Interviewer: The target is an RCK N-terminal domain-containing protein from Bacillaceae: MGNVLIIGKGNLYTSVISSNSFRTRAFDVLSYKQYFKSLYNTENGNRRIDNQIEMEKELLVYNKVYIISDSINEGFELITFFSKLGTRKIIVATQCSRDYQLYKKLGAKLVYISKPGSSSYSWLTNHL

The starting antibody Fv is: VH: QVQLVQSGAEVKKPGASVKVSCKASGYISNTRFLNWVRQAPGQGLEWMGWIDPSVGYADYAQKVQGRVTMTADTSTSTAYMDLRSLRSDDTAVYYCARPRTDTPSRAFAVWGQGTTVTVSS VL: DIVMTQTPLSLSVTPGQPASISCKSSQSLLDTEGNDNLYWYLQKPGQPPQLLIYEASNRASGVPDRFSGSGSGTDFTLKISRVEAEDVGIYYCMQTLIDRATFGQGTKVEIK

Co-folded model of the target and the binder:
């Protein structure tokens, strides 16, 4: 089974990981805060190269990643990270249709426009 | 340590353009946005927009949309803010500012020294 | 855009006395990771703004402990326990919840 990661933060992210669509499949979850802390030693203010290598190894197992963030800056950061890692399918879900073309240009294979508050997200269970 | 050094003061006539530069000395490799903030004499701070220097994408405050272009040259670690069709109410100090690269916080912790732009007849 | 409202807009303080500045946002700044995306800056005369407080309550490096931030959601407060002459300037709150920053109007702090 190919591992699937959901990563991000915000209202849509929270809504998705609380949904029935999320509960019916095996997804791994990583918040933006957890992701950032794993790359940087925020207590000392120094970046650890061995921490980055270990994080990259852990994330290499994911051939599909859903990036769900209310912040376009975080979205760019995450798309850049997974693109450099070589992730096969980078998928973005966003509330803002204005950002659709930009996310596509930056490396998202698919971009879904979606709102929080649903119990079901069909694009999360979509095979393509 | 990242420092931001801006270009010098400018005096312009109404209808002209101004291009302010902001050179970073230090880290330029992260995707954190560079923000532009202005302050008219005796007024508060007004956010103008941001640019992601790594890809050249920018987003602008509504008040200046259509008159501003933000760009970056990664080879020189320099960002630019070009404001066109200047009006007297564009007289302000223009700052570049950004978050630190070693924290998830979005705080503008690093500021340029400011560039005074004066628009007068 | 999220509107930030500061009160008071001007404050005249006897040296050594406390000062308190309120900042209210038009919507909650608390994110889903439990951080309030609220920041305080001091702009001393003739200087660029400098960061005092990040994420509502954390002092930036080098900021004296007489500065403290509190609040969550939509209501935030900056306190100066004992105002000193070097604290003169304009204080701004700022939010960056969703990339597009907005500032309060500023609070001018003077020594009387």
């Amino acid at each position: 089974m190919g591992n699937v990661l959901i990563i991000g933060k915000g209202n849509l992210y929270t809504s998705v990981i609380s949904s029935n669509s999320f509960r019916t499949r095996a997804f791994d979850v990583l918040s933006y805060k957890q992701y950032f802390k794993s790359l940087y030693n925020t207590e000392n203010g120094n970046r650890r190269i061995d921490n980055q290598i270990e994080m990259e190894k852990e994330l290499l197992v994911y051939n599909k990643v859903y990036i769900i963030s209310d912040s376009i800056n975080e979205g760019f950061e995450l798309i850049t990270f997974f693109s450099k890692l070589g992730t096969r399918k980078i998928i973005v879900a966003t509330q803002c249709s204005r950002d659709y073309q930009l996310y596509k240009k930056l490396g998202a294979k698919l971009v879904y426009i979606s709102k929080p508050g649903s119990s079901s997200y069909s694009w999360l269970t979509n095979h393509l | 340590q990242v420092q931001l050094v801006q270009s010098g003061a400018e005096v312009k006539k109404p209808g002209a353009s101004v291009k302010v530069s902001c050179k970073a000395s230090g880290y330029i490799s992260n995707t954190r946005f560079l923000n532009w903030v202005r302050q008219a004499p005796g007024q508060g701070l007004e956010w103008m927009g941001w640019i992601d220097p790594s890809v050249g994408y920018a987003d602008y405050a509504q008040k200046v949309q259509g008159r501003v272009t933000m760009t970056a040259d990664t080879s020189t670690s320099t960002a630019y803010m070009d404001l066109r069709s200047l009006r007297s109410d564009d007289t302000a100090v223009y700052y570049c500012a950004r978050p630190r690269t070693d924290t998830p916080s979005r705080a503008f912790a690093v500021w340029g020294q400011g560039t005074t732009v004066t628009v007068s007849s | 855009d999220i509107v930030m409202t500061q009160t008071p807009l001007s404050l005249s303080v006897t040296p050594g006395q406390p000062a308190s500045i309120s900042c209210k946002s038009s919507q909650s700044l608390l994110d889903t990771e439990g951080n309030d995306n609220l920041y305080w800056y001091l702009q001393k005369p003739g200087q660029p703004p400098q960061l005092l407080i990040y994420e509502a309550s954390n002092r930036a490096s080098g900021v004296p402990d007489r500065f403290s931030g509190s609040g969550s959601g939509t209501d935030f407060t900056l306190k100066i326990s004992r105002v000193e002459a070097e604290d003169v300037g304009i204080y701004y709150c700022m939010q960056t919840l969703i990339d597009r920053a907005t500032f309060g109007q500023g609070t001018k702090v003077e020594i009387k």

Designer: All structures and binding effects here are predictions from modelled interfaces, not measurements.

Interviewer: Numbering each chain sequentially, with H: and L: for the antibody's heavy and light chains and no prefix for the target, how does H:R32Y+L:T32S+L:E33K fare?

Designer: It scores below the starting design, our baseline. Originally, H:R32 in CDR-H1 hydrogen-bonds to Y32 and rests against F36. In CDR-L1, L:T32 bonds to the G10 backbone, while L:E33 lies against K9 and K33. The mutant has no reliable pose. A lysine beside those target lysines may be repelled, but the substitutions' effects cannot be separated here.

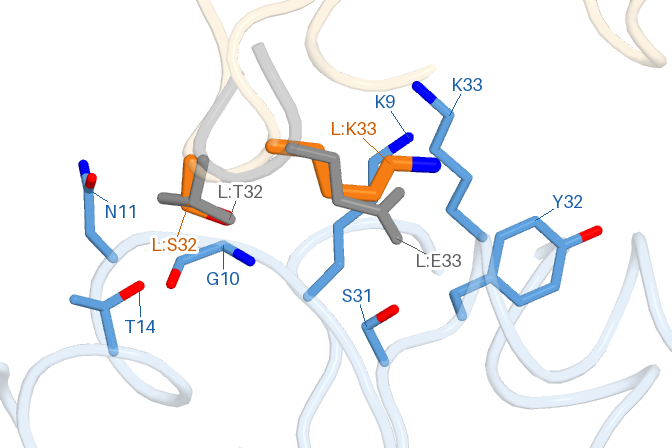
L:E33K and L:T32S near K9, G10 and K33, overlaid on the earlier pose, with old side chains gray, new ones orange and target residues blue. Dashes in these pictures mark polar contacts in a single prediction; a bond that most other predictions lack is treated as absent in the text.

Interviewer: What about H:R106I in CDR-H3?

Designer: That scores below the baseline. The arginine forms a salt bridge with E74 on a target helix, and with isoleucine the binding geometry is uncertain. Losing the charge pairing is a plausible cause.

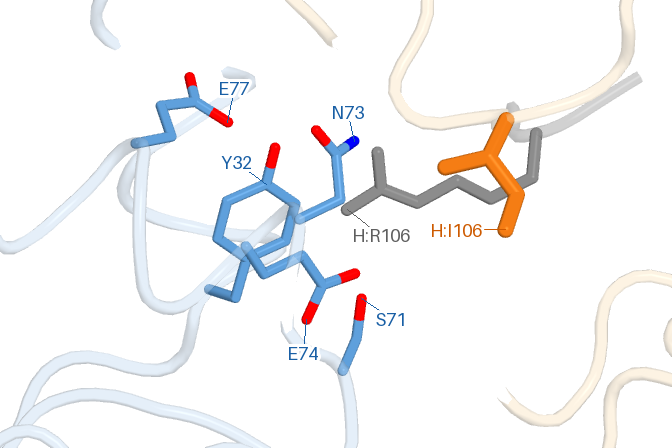
H:R106I with target N73, E74 and E77.

Interviewer: And L:T32S alone?

Designer: It also comes in below the baseline. Threonine both hydrogen-bonds to the backbone of G10 and fits against this loop residue. Serine keeps the hydroxyl but lacks the methyl group, which may supply packing or orient the bond. Without a dependable pose, that remains an inference.

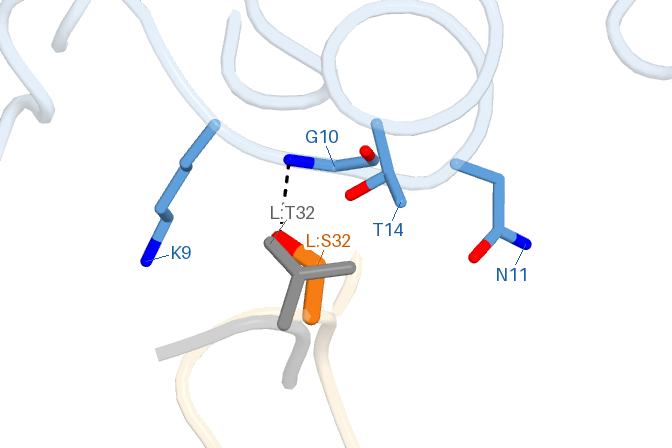
L:T32S beside target K9, G10 and N11.

Interviewer: What does L:D99F do in CDR-L3?

Designer: The mutant scores below the baseline. The aspartate nestles against S71 and I72, hydrogen-bonding to S71 and the I72 backbone where a loop enters a helix. The mutant cannot be placed with confidence, but a phenyl ring cannot make those bonds and probably suits this polar spot poorly.

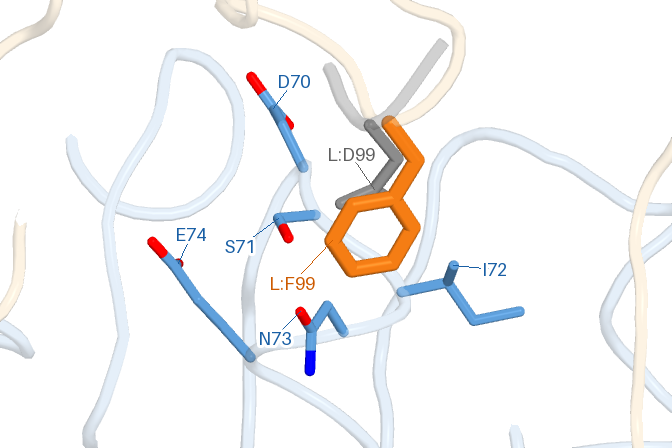
L:D99F overlaid on the earlier pose, near target S71, I72 and N73.

Interviewer: How about H:D52F in CDR-H2?

Designer: It scores far above the baseline and takes its place. Aspartate touches F76, whereas phenylalanine spreads along that helix over F76, E77 and T80. The ring probably buries more surface while removing a negative charge near E77. Elsewhere, H:R32 and H:F33 gain contact with E77, and H:D102 with Y40.

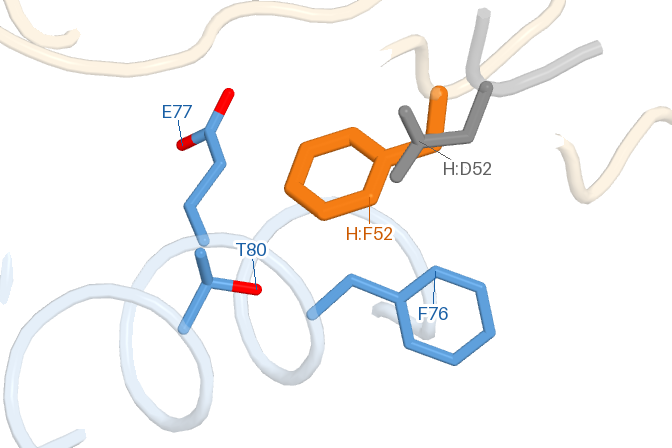
H:D52F with target F76, E77 and T80.

Interviewer: On that background, what happens with H:F33S in CDR-H1?

Designer: This scores above the baseline and is carried forward. Phenylalanine leans on N73 and E77, while serine hydrogen-bonds to N73, so a small polar group seems to suit these polar neighbours better. H:W50 also gains contact with F76, and L:D99 a hydrogen bond to N73. The gain comes despite losing the bond from H:R106 to S71 and the salt bridge from L:E33 to K9.

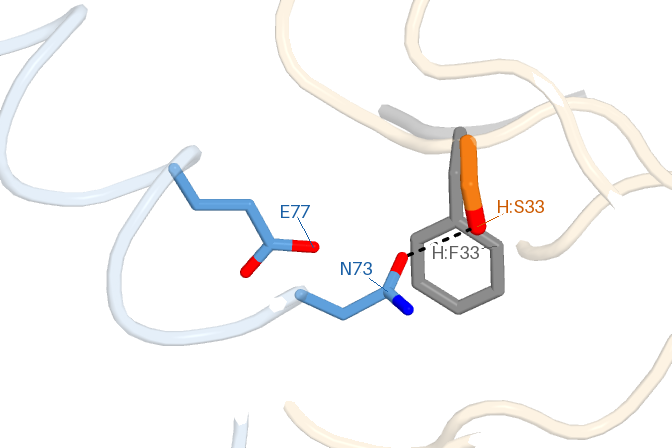
H:F33S beside target N73 and E77.

Interviewer: Where does H:S33Q+H:R100K+L:E33Y land?

Designer: Far below the baseline, with no trustworthy pose. It replaces the serine bonded to N73 and the glutamate bonded to S31 and the K33 backbone. H:R100 in CDR-H3 has no consistent target contact, though it could support the loop. Disrupted polar contacts may be responsible, but no single substitution can be blamed.

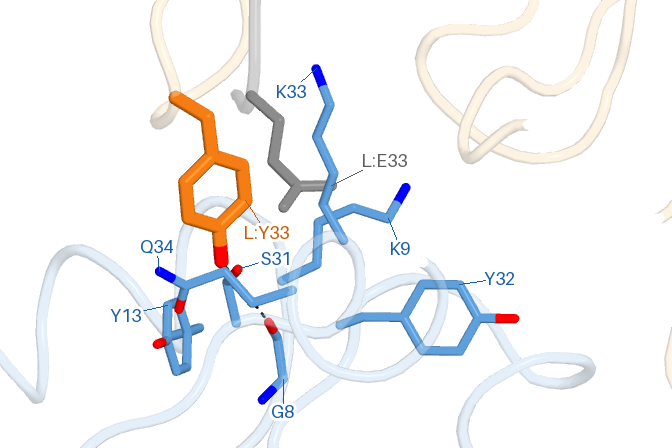
L:E33Y among target K9, S31 and K33.

Interviewer: What is the result for L:D99H?

Designer: It scores far below the baseline. By now the aspartate hydrogen-bonds to S71, N73 and the backbones of I72 and N73. Histidine leaves the pose unresolved. Although polar, it is larger and lacks the negative charge, so it probably cannot reproduce that network.

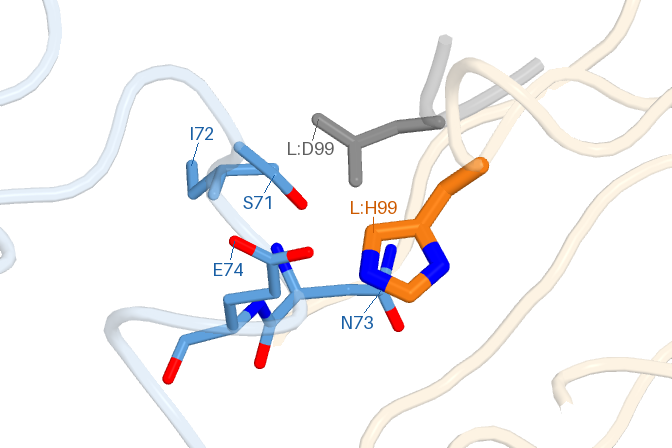
L:D99H overlaid on the earlier pose, with target S71, I72 and N73.

Interviewer: And L:D99L?

Designer: This too falls far below the baseline. The antibody is modelled in a different pose, with leucine against F22 and A26 instead of the S71 to N73 stretch. Aromatic, polar and aliphatic replacements all do worse, suggesting that a compact carboxylate anchors the original arrangement.

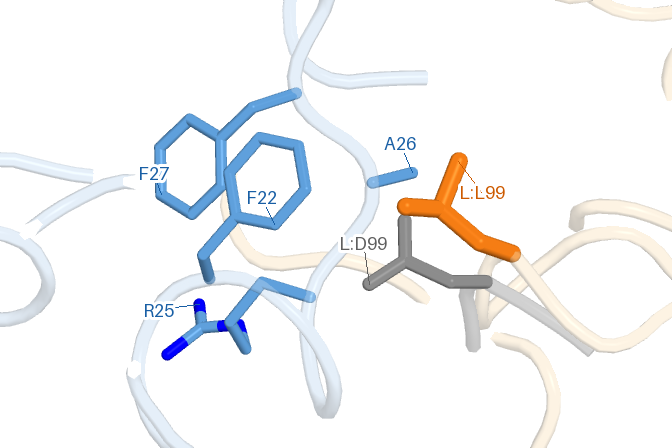
L:D99L near target F22 and A26, with the old binder overlaid on the new pose.

Interviewer: How does H:D102W in CDR-H3 compare?

Designer: It scores below the baseline. Aspartate contacts Y40. Tryptophan keeps that contact and reaches R48, and H:Y57 picks up I72. These added contacts do not explain the decline.

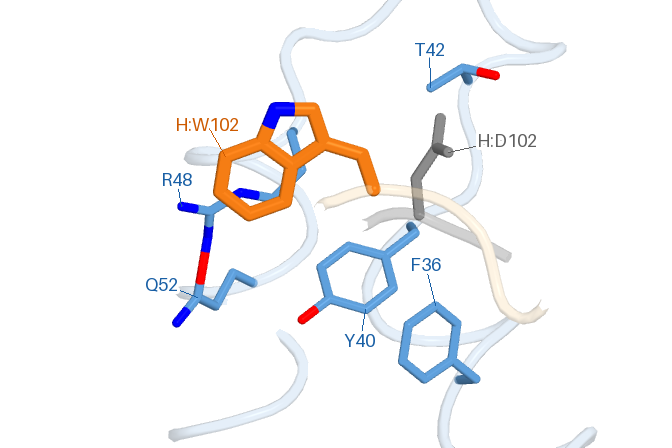
H:D102W with target Y40 and R48.

Interviewer: What comes of L:E33L?

Designer: The mutant ends up below the baseline. Leucine touches K9 and S31, but the glutamate's hydrogen bonds to S31 and the K33 backbone are gone. L:D31 also loses its salt bridge to K9, and H:R32 its contact with F36. A new salt bridge from L:E55 to K33 apparently does not compensate. This lysine-bearing patch seems to prefer an acidic partner.

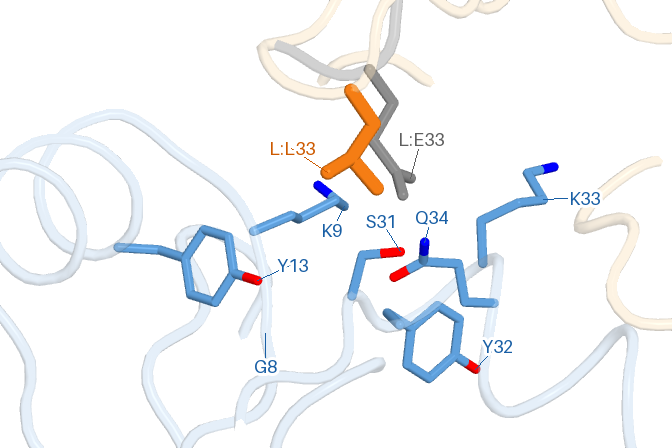
L:E33L beside target K9, S31 and K33.

Interviewer: What about H:P104T in CDR-H3?

Designer: That scores far below the baseline. Proline sits against Y32, K33 and F36 on a target helix. Threonine retains the aromatic neighbours but loses K33, and L:E33 no longer bonds to S31. New contacts elsewhere, with N73, F76 and G45, do not rescue it. Proline's rigid ring may both fit this surface and hold the loop in shape.

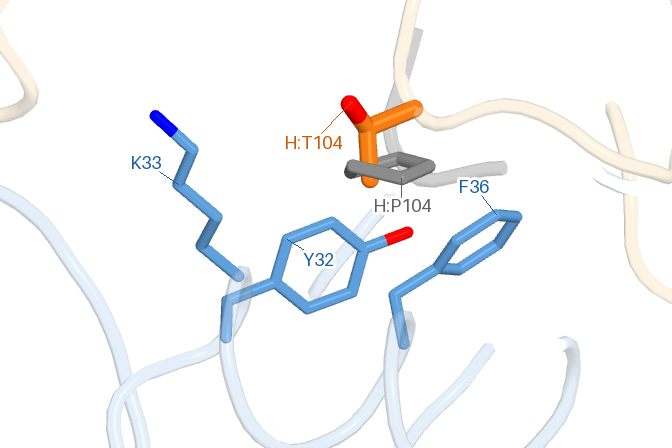
H:P104T with target Y32, K33 and F36.

Interviewer: And H:Y57R in CDR-H2?

Designer: It scores about level with the baseline, so tyrosine stays. Tyrosine lies against F76 and L102. Arginine keeps F76 and forms a salt bridge with the target's D99, but also approaches the positively charged R98. H:V55 gains contact with F76 and L102, while H:W50 loses F76 and L:D31 loses K9. The gains and losses plausibly cancel.

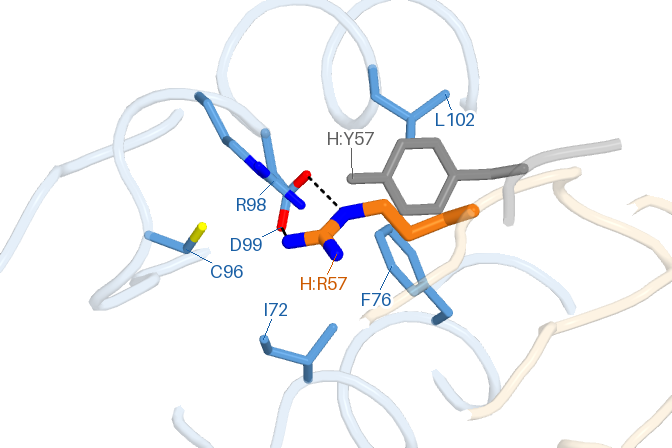
H:Y57R among target F76, R98, D99 and L102.

Interviewer: How does H:S33R+H:Y57F+L:N35Q do?

Designer: It drops far below the baseline, and the pose changes. Before, H:S33 bonds to N73, H:Y57 contacts F76 and L102, and L:N35 in CDR-L1 grazes K33. Afterwards, the arginine pairs with D28 and bonds to the F27 backbone, the phenylalanine meets F22, and the glutamine meets M1. Arginine may be too large for the serine's place, but its effect is not isolated.

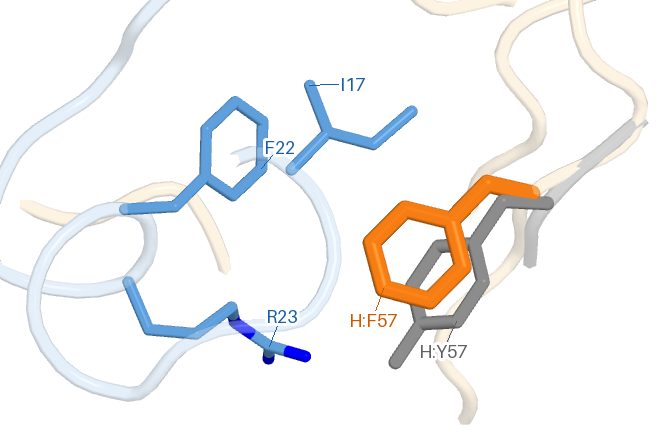
H:Y57F near target I17, F22 and R23, with the old binder overlaid on the new pose.

Interviewer: What does H:W50H in CDR-H2 give?

Designer: A mutant scoring far below the baseline. Tryptophan covers I72, N73 and F76, and with histidine no convincing pose emerges. The smaller, more polar ring probably cannot cover this largely hydrophobic helix face as well.

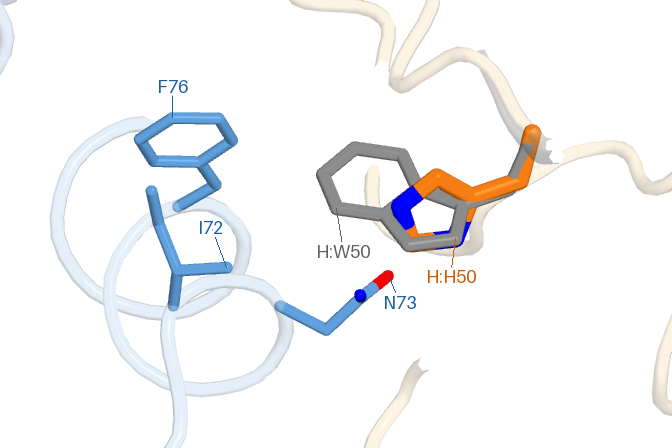
H:W50H overlaid on the earlier pose, beside target I72, N73 and F76.

Interviewer: How about H:T101D+L:N35S+L:T96Y?

Designer: It scores above the baseline, and all three substitutions are kept. In CDR-H3, H:D101 only brushes F36 and Y40, as the threonine does. L:S35 turns a marginal contact with K33 into a hydrogen bond. In CDR-L3, L:Y96 just reaches N73, where threonine has no stable target contact, and nearby L:I98 now rests on S71. The new bond and packing may help, but the credit belongs to the combination.

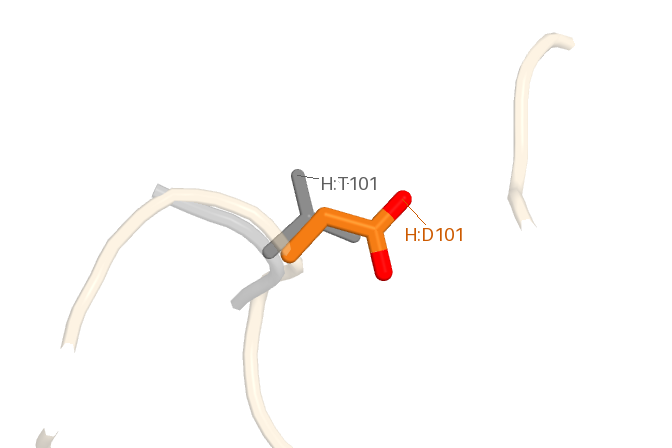
H:T101D, with no target residue close enough to be drawn.

Interviewer: Which design is best overall?

Designer: The one carrying H:F33S+H:D52F+H:T101D+L:N35S+L:T96Y, which scores far above the start and has a confidently predicted interface. Its sequence is: VH: QVQLVQSGAEVKKPGASVKVSCKASGYISNTRSLNWVRQAPGQGLEWMGWIFPSVGYADYAQKVQGRVTMTADTSTSTAYMDLRSLRSDDTAVYYCARPRDDTPSRAFAVWGQGTTVTVSS VL: DIVMTQTPLSLSVTPGQPASISCKSSQSLLDTEGSDNLYWYLQKPGQPPQLLIYEASNRASGVPDRFSGSGSGTDFTLKISRVEAEDVGIYYCMQYLIDRATFGQGTKVEIK

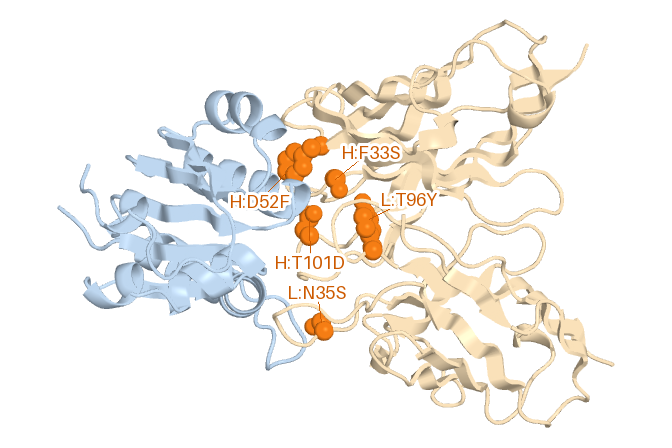
The whole final complex, with the target pale blue, the binder pale orange and side chains that differ from the start as orange spheres.

Interviewer: What does this target want from a binder?

Designer: The predictions favor large aromatic side chains against the F76 helix, namely H:W50 and H:F52, with H:V55 and H:Y57 extending the cover to L106 and L102. Arginine is tolerated in place of H:Y57. Around S71 and N73, they favor compact hydrogen-bonding groups, H:S33 and especially L:D99.

In CDR-H3, they favor proline at H:104 against Y32, K33 and F36, and arginine at H:106, which, like H:R32, pairs with E77 in the final model. Around K9 and K33, the preferred design offers acidic L:D31 and L:E33, with L:T32 bonded to the G10 backbone and L:S35 to K33.

For predicted affinity, avoid trading the polar contacts of L:D99, L:E33 or H:R106 for hydrophobic side chains, shrinking H:W50 or L:T32, or giving up the proline at H:104. Extra contacts alone are not enough: an aromatic ring helps at H:52, while tryptophan at H:102 touches more of the target and still scores lower.